# Mutating a minibinder against a tryptophan synthase subunit beta like protein

The target was a tryptophan synthase subunit beta like protein from Halomonas sp. BC04, possibly a single domain of it.

Target sequence: MYIKRDESGQVVQVSREATDECKEFVPPCSPELQAFVSDDEDMESMALSKSDLAFVRVLEDVINVLMDKSVISFTDLPEPAQQKLMERQSLRQRLNSVGLMSESDDDSGVI

Starting minibinder sequence: SNDDKKAVLEAIKDELEMIIATIKTILKILDRKEDSDDPDKKEIIRIAEIILKAIMIPAKRQLDLVKKAEDNPDLFKAFLNN

Backbone model:
């Protein structure tokens, strides 16, 4: 999802596609979007769901170990999962390095 | 807006469904490969199956919460405001 933040840093607008207003990418299962659907400061089911989202990181770690040991390959994963994994890696690289590689030659949205 | 919140909930649901399908796919692959002659791979497969089955539980719980929120937007909104 692409987001727009206000002056206080809160998410005020979202889009599935990059727009002039919504330029910052965040994963759907993220603290930012869980806070967006929860309008108040109370730590309701969405705050508890933040702790439950640790399983996403565990899954990524398990996949990486299995690939490192050649038990599975990247192409064994469902294609939507391949795309999501590339999106998360691309986001980290963009945050760490602003360069030509972040412009992976199309906006047609492998990301 | 309410349209934006619905779009976010749908995106979260789609990602959770993909995560669950991915876990299931990997478990199927690991089940086919459990007869490996390599002791290191057998150990990794055993541990990975335990972990993947364990994380399926919170993944399915989270998906159920999102589906309930989609089905009852007034209840979800009241819950968030209280």
């Amino acid at each position: 999802m692409y987001i727009k933040r206000d002056e206080s840093g809160q998410v005020v607008q979202v889009s599935r596609e990059a727009t002039d207003e919504c330029k910052e990418f965040v994963p759907p299962c993220s603290p930012e979007l869980q806070a967006f659907v929860s309008d108040d400061e109370d730590m309701e089911s969405m705050a508890l769901s933040k702790s439950d989202l640790a399983f996403v990181r565990v899954l990524e770690d398990v996949i990486n170990v299995l690939m490192d040991k050649s038990v599975i390959s990247f192409t064994d994963l469902p294609e939507p999962a391949q795309q999501k994994l590339m999106e998360r890696q691309s986001l980290r690289q963009r945050l760490n390095s602003v360069g030509l590689m972040s412009e992976s030659d199309d906006d047609s949205g492998v990301i | 807006s309410n349209d934006d919140k619905k779009a976010v909930l749908e995106a979260i649901k789609d990602e959770l469904e993909m995560i669950i399908a991915t876990i299931k796919t990997i478990l199927k692959i690991l089940d086919r490969k459990e007869d490996s002659d390599d002791p290191d791979k057998k150990e990794i497969i055993r541990i990975a199956e335990i972990i993947l089955k364990a994380i399926m539980i919170p993944a399915k719980r989270q998906l159920d919460l999102v589906k309930k929120a989609e089905d009852n937007p007034d209840l979800f909104k009241a819950f968030l405001n209280n």

All structures here were computed, and every statement about binding is a prediction drawn from a modeled interface, not a measurement.

1. Ile29→Asp/Leu30→Gln/Leu80→Val was predicted to impair binding, so the starting design remained the parent. In the binder's first helix, Ile29 had rested against target Asp76 and Leu30 against target Leu66. Asp29 brought like charges together, while polar Gln30 only grazed Leu66. Val80, in the third helix, met target Ser38, but charge repulsion and weaker hydrophobic contact plausibly outweighed this.

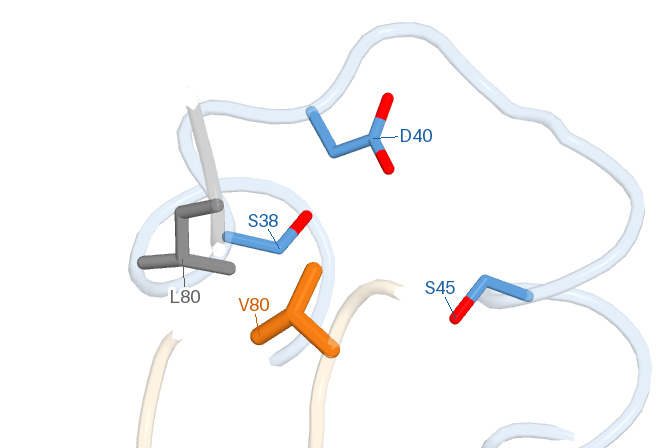
Leu80→Val near target Ser38, Asp40 and Ser45, with the old binder overlaid on the new pose, the old side chain gray, the new one orange and target residues blue. The close-ups each come from a single predicted structure, whose polar contacts are dashed; the text counts only contacts that most of the models share.

2. Thr22→Tyr/Thr25→Phe/Pro58→Phe was expected to hurt and was dropped. Both first-helix threonines had lain against target Pro78. Phe25 kept that contact, but Tyr22 retained only target Ala81, which binder Met18 lost. In the second helix, Phe58 added target Ser51 to the existing Phe55 contact. The aromatic rings may have been too bulky together, although none was tested alone.

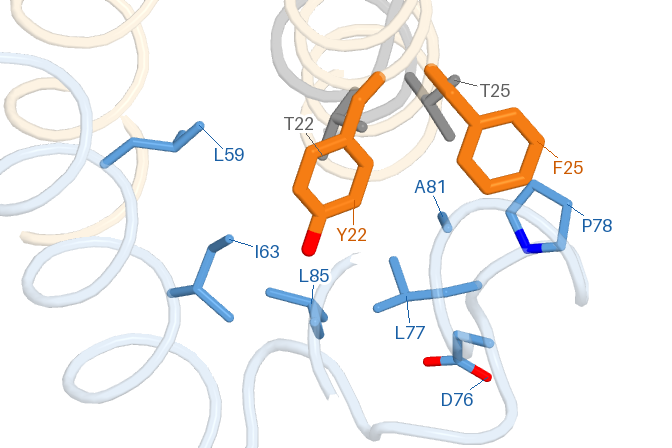
Thr22→Tyr/Thr25→Phe near target Leu77, Pro78 and Ala81.

3. With Met18→Tyr/Ile23→Val/Ala59→Leu, predicted affinity fell, and the parent stayed. Each new residue kept its target partners: Pro80, Ala81 and Lys84 for Tyr18, Leu59 for Val23, and Phe55 for the binder's new Leu59. However, binder Leu16 lost target Phe55, binder Ile55 lost target Leu59, and binder Glu15 lost its hydrogen bond to the backbone of target Cys29. The changed side-chain sizes probably disturbed the fit of their neighbors.

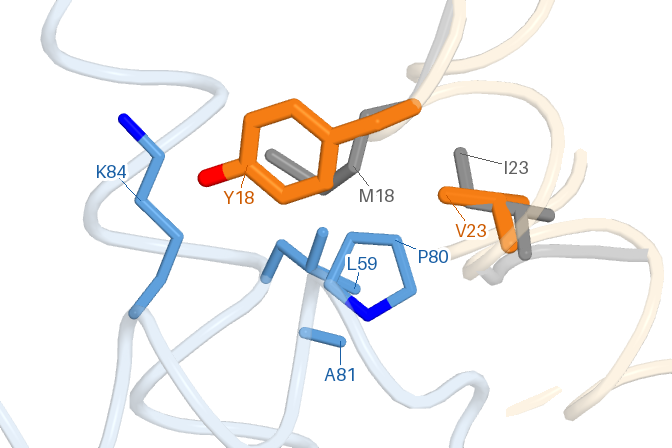
Met18→Tyr/Ile23→Val with target Leu59, Pro80, Ala81 and Lys84.

4. Ile12→Gly/Ala48→Asp/Gln62→Ile was predicted to impair binding and was not kept. Gly12 gave up most of the contact Ile12 had made with target Pro28, and glycine also tends to destabilize helices. Ala48 had sat against target Leu66; Asp48 pressed a charge against both that residue and target Val62. Ile62 met target Asp52, a poor partner for a hydrocarbon side chain. Any of these could have contributed.

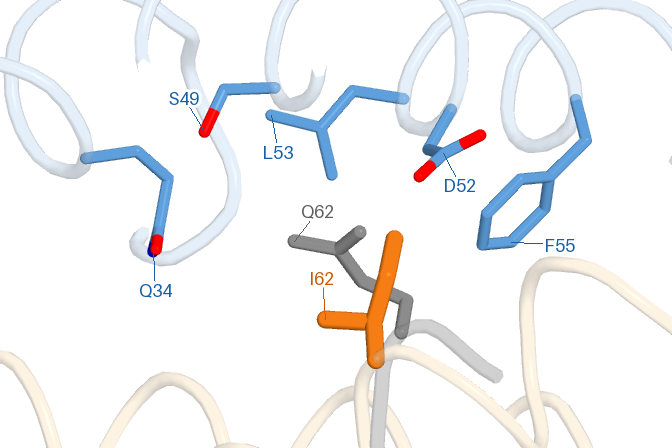
Gln62→Ile near target Gln34, Asp52 and Phe55.

5. Lys5→Ala/Ala7→Gly/Leu80→Ile left predicted affinity about level, and the parent was retained. Ala5 lost the lysine's salt bridge to target Asp39 and most of its contact with target Phe36 and Val37. Gly7 made a backbone hydrogen bond to target Arg16, while Ile80 had no lasting partner. Either the Lys5 contacts mattered little or the new bond offset their loss.

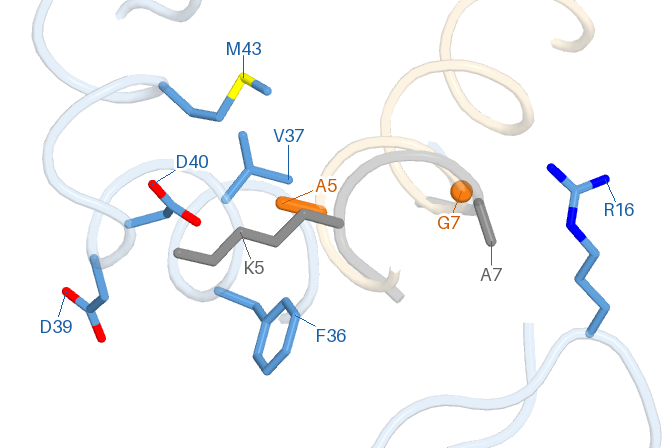
Lys5→Ala/Ala7→Gly with target Arg16, Phe36, Val37 and Asp39.

6. Ala11→Arg/Ile44→Tyr was expected neither to help nor to hurt, and was set aside. Arg11 preserved the alanine's contacts with target Met1 and Pro28 but brought a positive charge near target Lys84. Tyr44, in the second helix, kept target Lys69 and added Val65. Both positions apparently had room for larger side chains, with no net benefit.

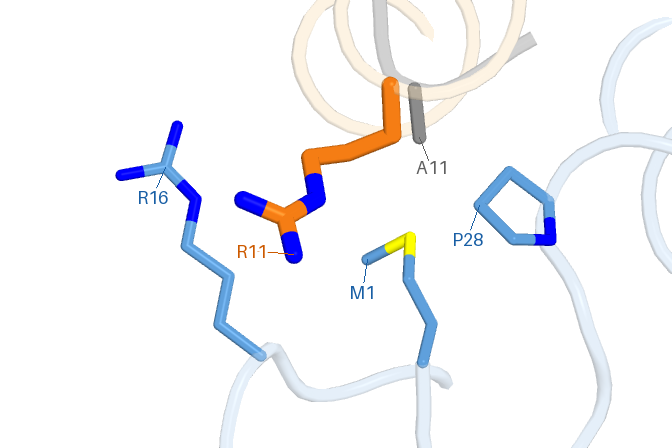
Ala11→Arg beside target Met1, Arg16 and Pro28.

7. Predicted affinity fell with Thr22→Tyr/Ala48→Phe/Leu80→Tyr, leaving the parent in place. Tyr22 exchanged its contact with target Pro78 for hydrogen bonds to the backbone of target Pro80 and Ala81. Phe48 spread from target Leu66 onto Val62 and Val65, and Tyr80 found no partner. Binder Glu15 lost its backbone bond to the target and, as in design 2, binder Met18 lost target Ala81. The large rings may have gained contacts by displacing better ones.

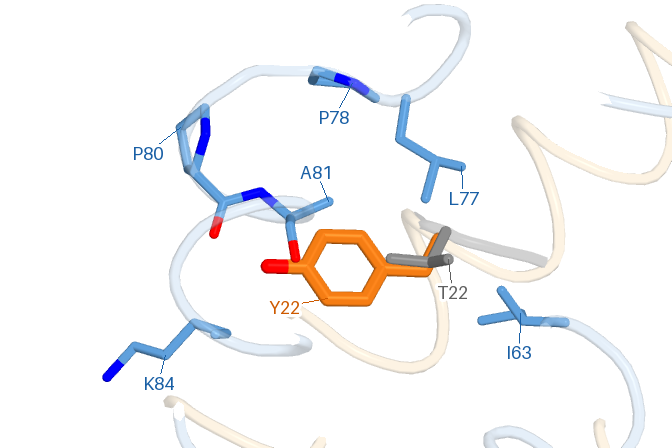
Thr22→Tyr near target Pro78, Pro80 and Ala81.

8. Ile44→Leu/Phe79→Asp made no clear difference to predicted binding and was not adopted. Leu44 reached target Val65 and Leu66 as well as Lys69, while binder position 79 stayed off the interface. As with Tyr44, broader contact here brought no evident reward.

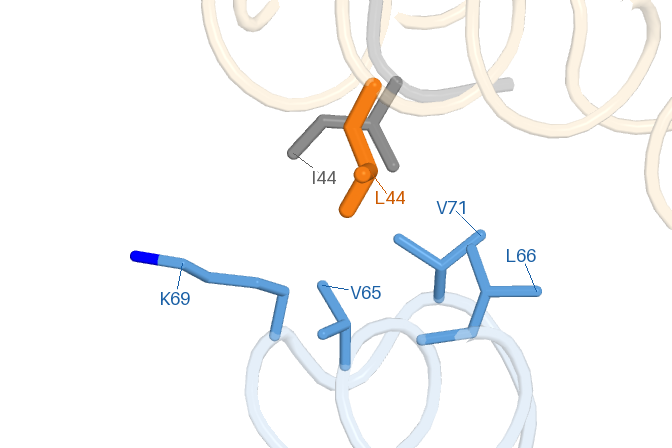
Ile44→Leu with target Val65, Leu66, Lys69 and Val71.

9. For Lys24→Asn/Lys41→Ile, predicted affinity held steady, so the parent stood. Binder position 24 had no consistent target contact either way. Ile41 lay against target Val71 just as the lysine had, and binder Ile26 and Ile29 picked up target Ile72. The lysine's charge therefore seemed unnecessary at position 41.

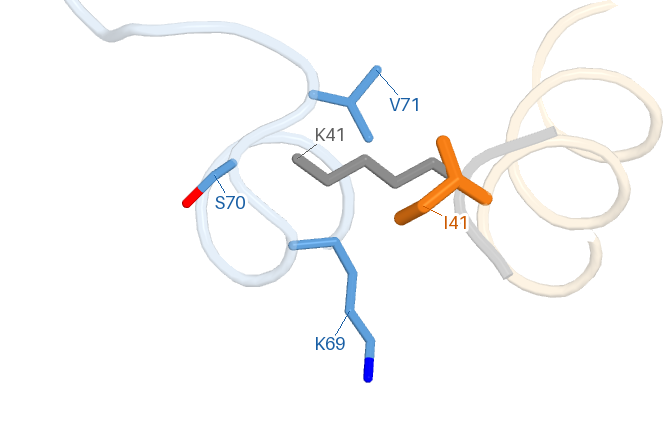
Lys41→Ile beside target Lys69, Ser70 and Val71.

10. Asp14→Lys/Arg61→Lys was predicted to leave binding essentially unchanged and was not carried forward. Reversing the charge at binder position 14 removed its salt bridge with target Arg16, while position 61 engaged the target in neither form. That bridge had also vanished in several designs that retained Asp14, suggesting a loose pairing worth little.

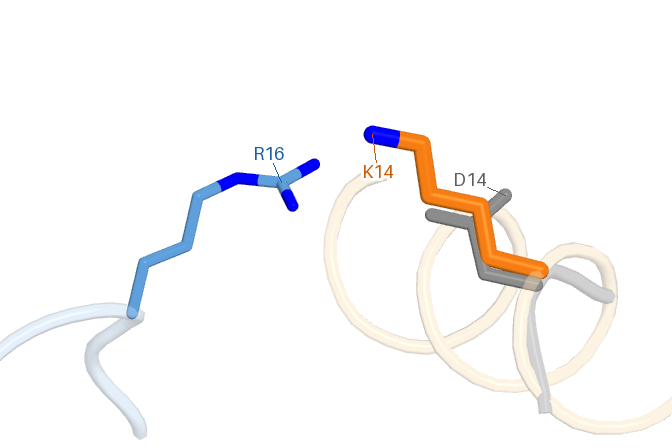
Asp14→Lys and target Arg16.

11. Ile44→Thr/Ala48→Ser/Phe79→Tyr had little effect on predicted affinity, and the parent was kept. Thr44 stayed against target Lys69 and added a hydrogen bond to it, while binder Asp40 formed a salt bridge with the same lysine. Ser48 maintained the contact with target Leu66, and Tyr79 remained unengaged. Position 48 thus accepted a small, neutral side chain, whereas the designs carrying Asp or Phe there had fared worse.

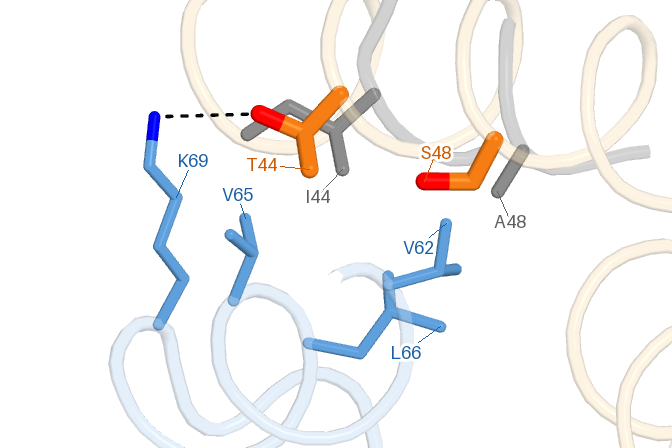
Ile44→Thr/Ala48→Ser with target Val62, Val65, Leu66 and Lys69.

12. Glu10→Val/Lys41→Ala/Phe76→Leu was expected to be roughly neutral and was left behind. Val10 lost a faint contact with target Arg16, Ala41 no longer reached target Val71, and binder position 76 remained away from the target. Together with design 9, this suggested that position 41 contributed little.

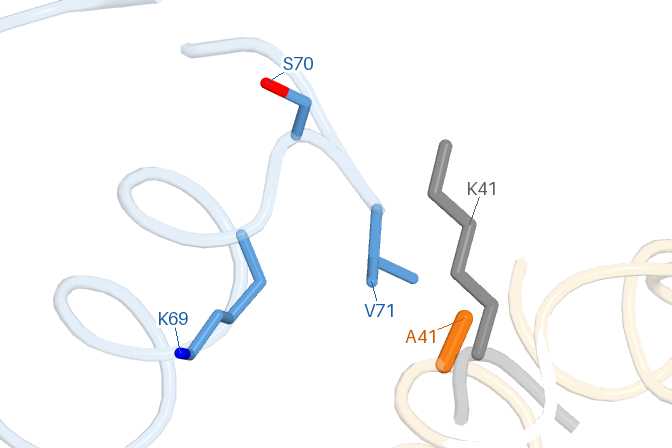
Lys41→Ala near target Lys69, Ser70 and Val71.

13. Asp14→Ala/Leu52→Phe/Asn82→Asp was expected to hurt, and the parent again stayed. Ala14 gave up the bridge to target Arg16, a loss tolerated in design 10, and the binder's terminal residue 82 had no target partner. That made the second-helix mutation the likeliest cause. Leu52 had fitted against target Val62, and Phe52 also pressed on target Leu59 and Leu66, perhaps crowding this hydrophobic surface.

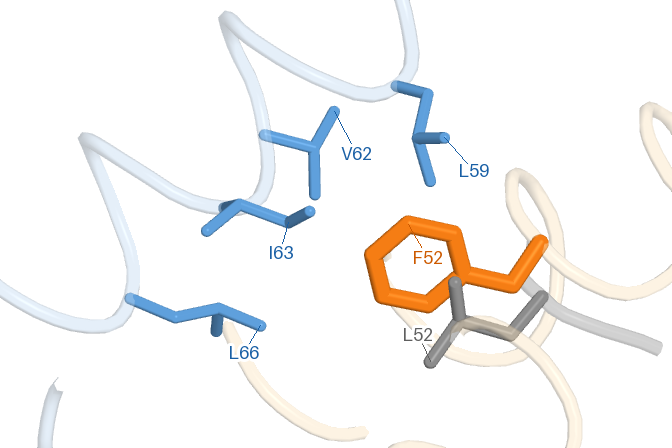
Leu52→Phe against target Leu59, Val62, Ile63 and Leu66.

14. Predicted affinity scarcely moved with Asp4→Ser/Leu9→Val/Leu80→Gln, which was not retained. Near the binder's N-terminus, Ser4 kept target Phe36 but lost Val14, and Val9 still reached target Val37. Gln80 made no lasting contact. Smaller side chains were evidently tolerated at this end of the first helix.

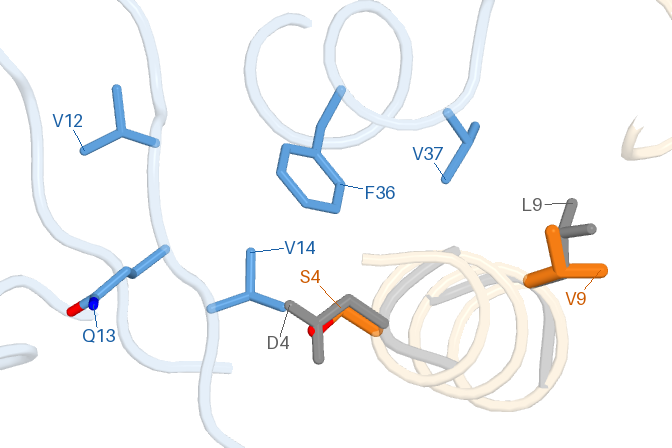
Asp4→Ser/Leu9→Val with target Val14, Phe36 and Val37.

15. Gln62→Leu/Ala69→Lys was predicted to improve binding and became the new parent. In the second helix, Gln62 had only brushed target Gln34 and Asp52, whereas Leu62 settled against the ring of target Phe55, a contact that Ile62 had not made in design 4. Ala69 had no partner, but the binder's new Lys69 formed salt bridges with target Asp40 and Asp42, lay along Glu44 and hydrogen-bonded to Ser45. Binder Lys5 also gained a bridge to target Asp40. Both mutations suited their surroundings, one hydrophobic and one acidic, and their contributions could not be separated.

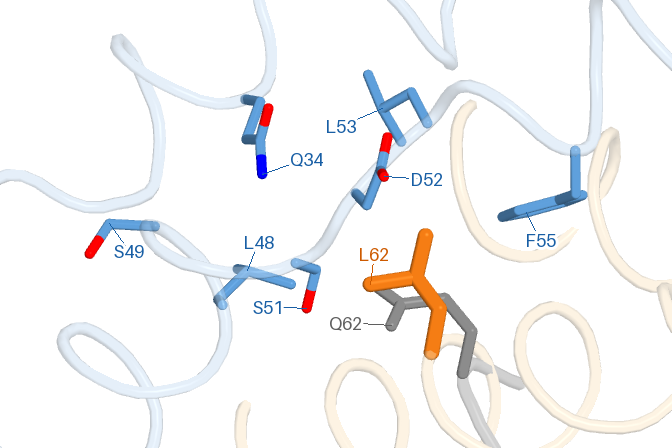
Gln62→Leu near target Gln34, Asp52 and Phe55.

16. Predicted affinity rose again with Asp4→Met/Met18→Leu/Thr25→Ile, and this design became the parent. Met4 placed a flexible, nonpolar chain against target Val14 and Phe36, where there had been a charge, and extended to target Gln13. Leu18 kept target Pro80 and Ala81 but released Lys84, which formed a salt bridge with binder Glu15. Ile25 offered target Pro78 a more hydrophobic surface than threonine had. Better nonpolar contact and the new bridge plausibly shared in the gain.

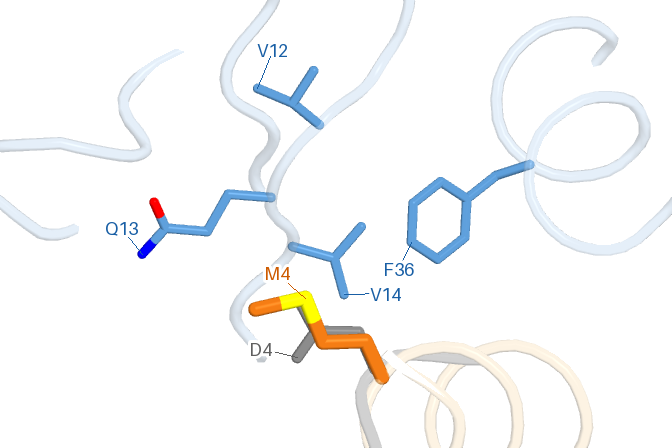
Asp4→Met with target Val12, Gln13, Val14 and Phe36.

17. Leu30→Ala/Ile44→Met was predicted to impair binding severely and was discarded. Ala30 was too short to maintain the contact with target Leu66. Met44 touched target Val65, Leu66 and Lys69, just as the tolerated Leu44 had. Elsewhere, binder Leu62 lost target Phe55 and binder Glu15 lost its bond to target Cys29. Since position 44 had accepted varied residues, and design 1 had also suffered on replacing Leu30, removing that leucine was the probable cause.

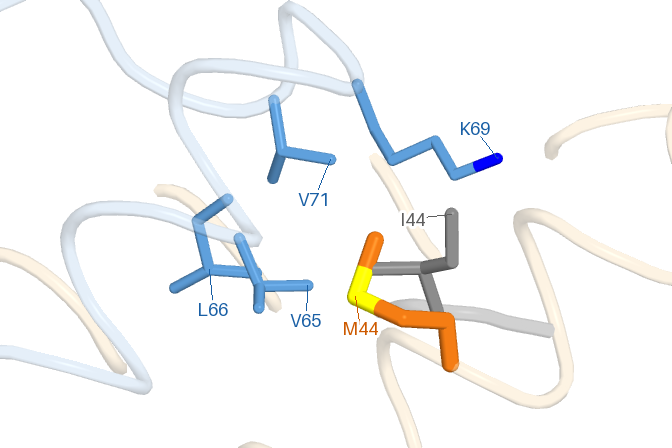
Ile44→Met with target Val65, Leu66, Lys69 and Val71.

18. Met4→Leu/Thr22→Ile/Lys77→Tyr lowered predicted affinity, so design 16 remained the parent. Leu4 kept the methionine's partners and added target Val12, Ile22 added target Leu59 to its Ala81 contact, and binder position 77 stayed unengaged. Farther away, binder Leu65 and Lys69 lost target Leu48, and the salt bridge to target Arg16 passed from binder Glu10 to Asp14. The local contacts did not explain the decline, although this was another unfavorable design with a larger residue at position 22.

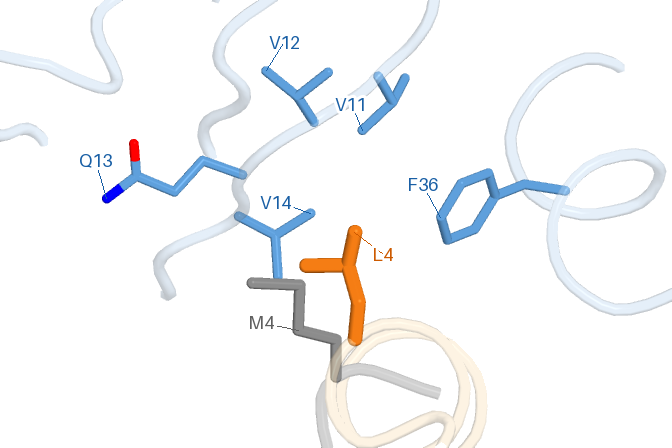
Met4→Leu with target Val12, Gln13, Val14 and Phe36.

19. Ala7→Met/Ile12→Met/Ala21→Arg was expected to help, and all three first-helix mutations were kept. Ala7 had hardly reached target Met1 and Arg16, whereas the longer Met7 lay against both and against target Ser15. Met12 preserved the contact with target Pro28, and Arg21 only skimmed target Pro78 and Pro80, where alanine had made no contact. Filling the space beside position 7 was the most apparent explanation, though that mutation was not tested alone.

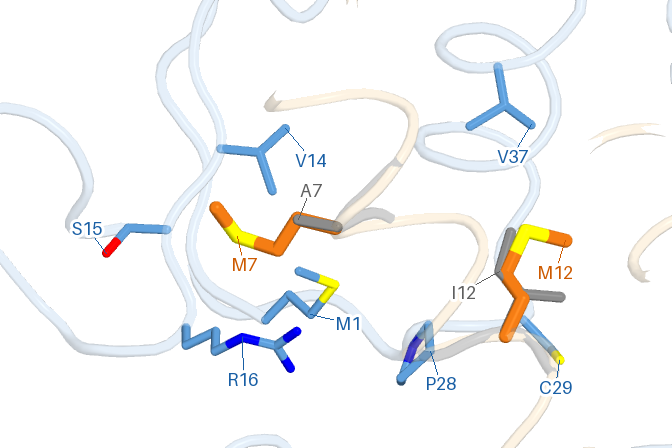
Ala7→Met/Ile12→Met with target Met1, Ser15, Arg16 and Pro28.

Design 19 was the best overall, combining the mutations of designs 15, 16 and 19. It was predicted to bind far better than the starting design, and its interface was modeled with confidence.

Final sequence: SNDMKKMVLEAMKDELELIIRTIKIILKILDRKEDSDDPDKKEIIRIAEIILKAIMIPAKRLLDLVKKKEDNPDLFKAFLNN

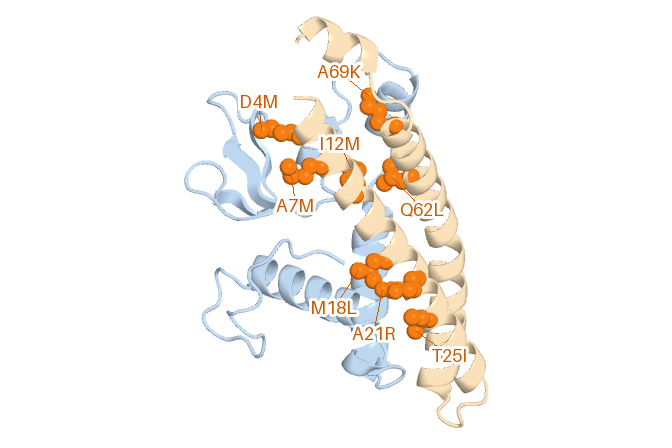
The whole final complex, with the target pale blue, the binder pale orange and side chains that differ from the start as orange spheres.

For this target, the predictions favored a long, mainly hydrophobic face built from two binder helices. Binder Leu16, Ile19, Ile23, Ile26, Leu30, Ala48, Ile51, Leu52 and Ile55 covered the target surface running from Phe55 through Leu59, Val62 and Ile63 to Leu66, with Leu30 apparently especially important. The better designs extended this coverage with Leu62 against target Phe55, Met4 and Met7 around Val8 at the target's N-terminal strands and Phe36, and Leu18 and Ile25 near target Pro78 to Ala81. Position 12 retained a sizable nonpolar side chain against target Pro28.

Charges were favored where they met complementary groups: binder Lys69 and Lys5 at the target's acidic Asp39 to Asp42 stretch, and binder Glu15 between target Lys84 and the Cys29 backbone. Binder positions 14, 41 and 44 were permissive, and the third helix offered little.

The predictions argued against a shortened or polar residue at binder position 30, glycine at 12, an acid at 29 or 48, larger residues at 22, and aromatic rings at 48 or 52. These warnings were inferred from combined mutations, but they shared a theme: matching the target's shape and chemistry appeared to matter more than simply touching more of it.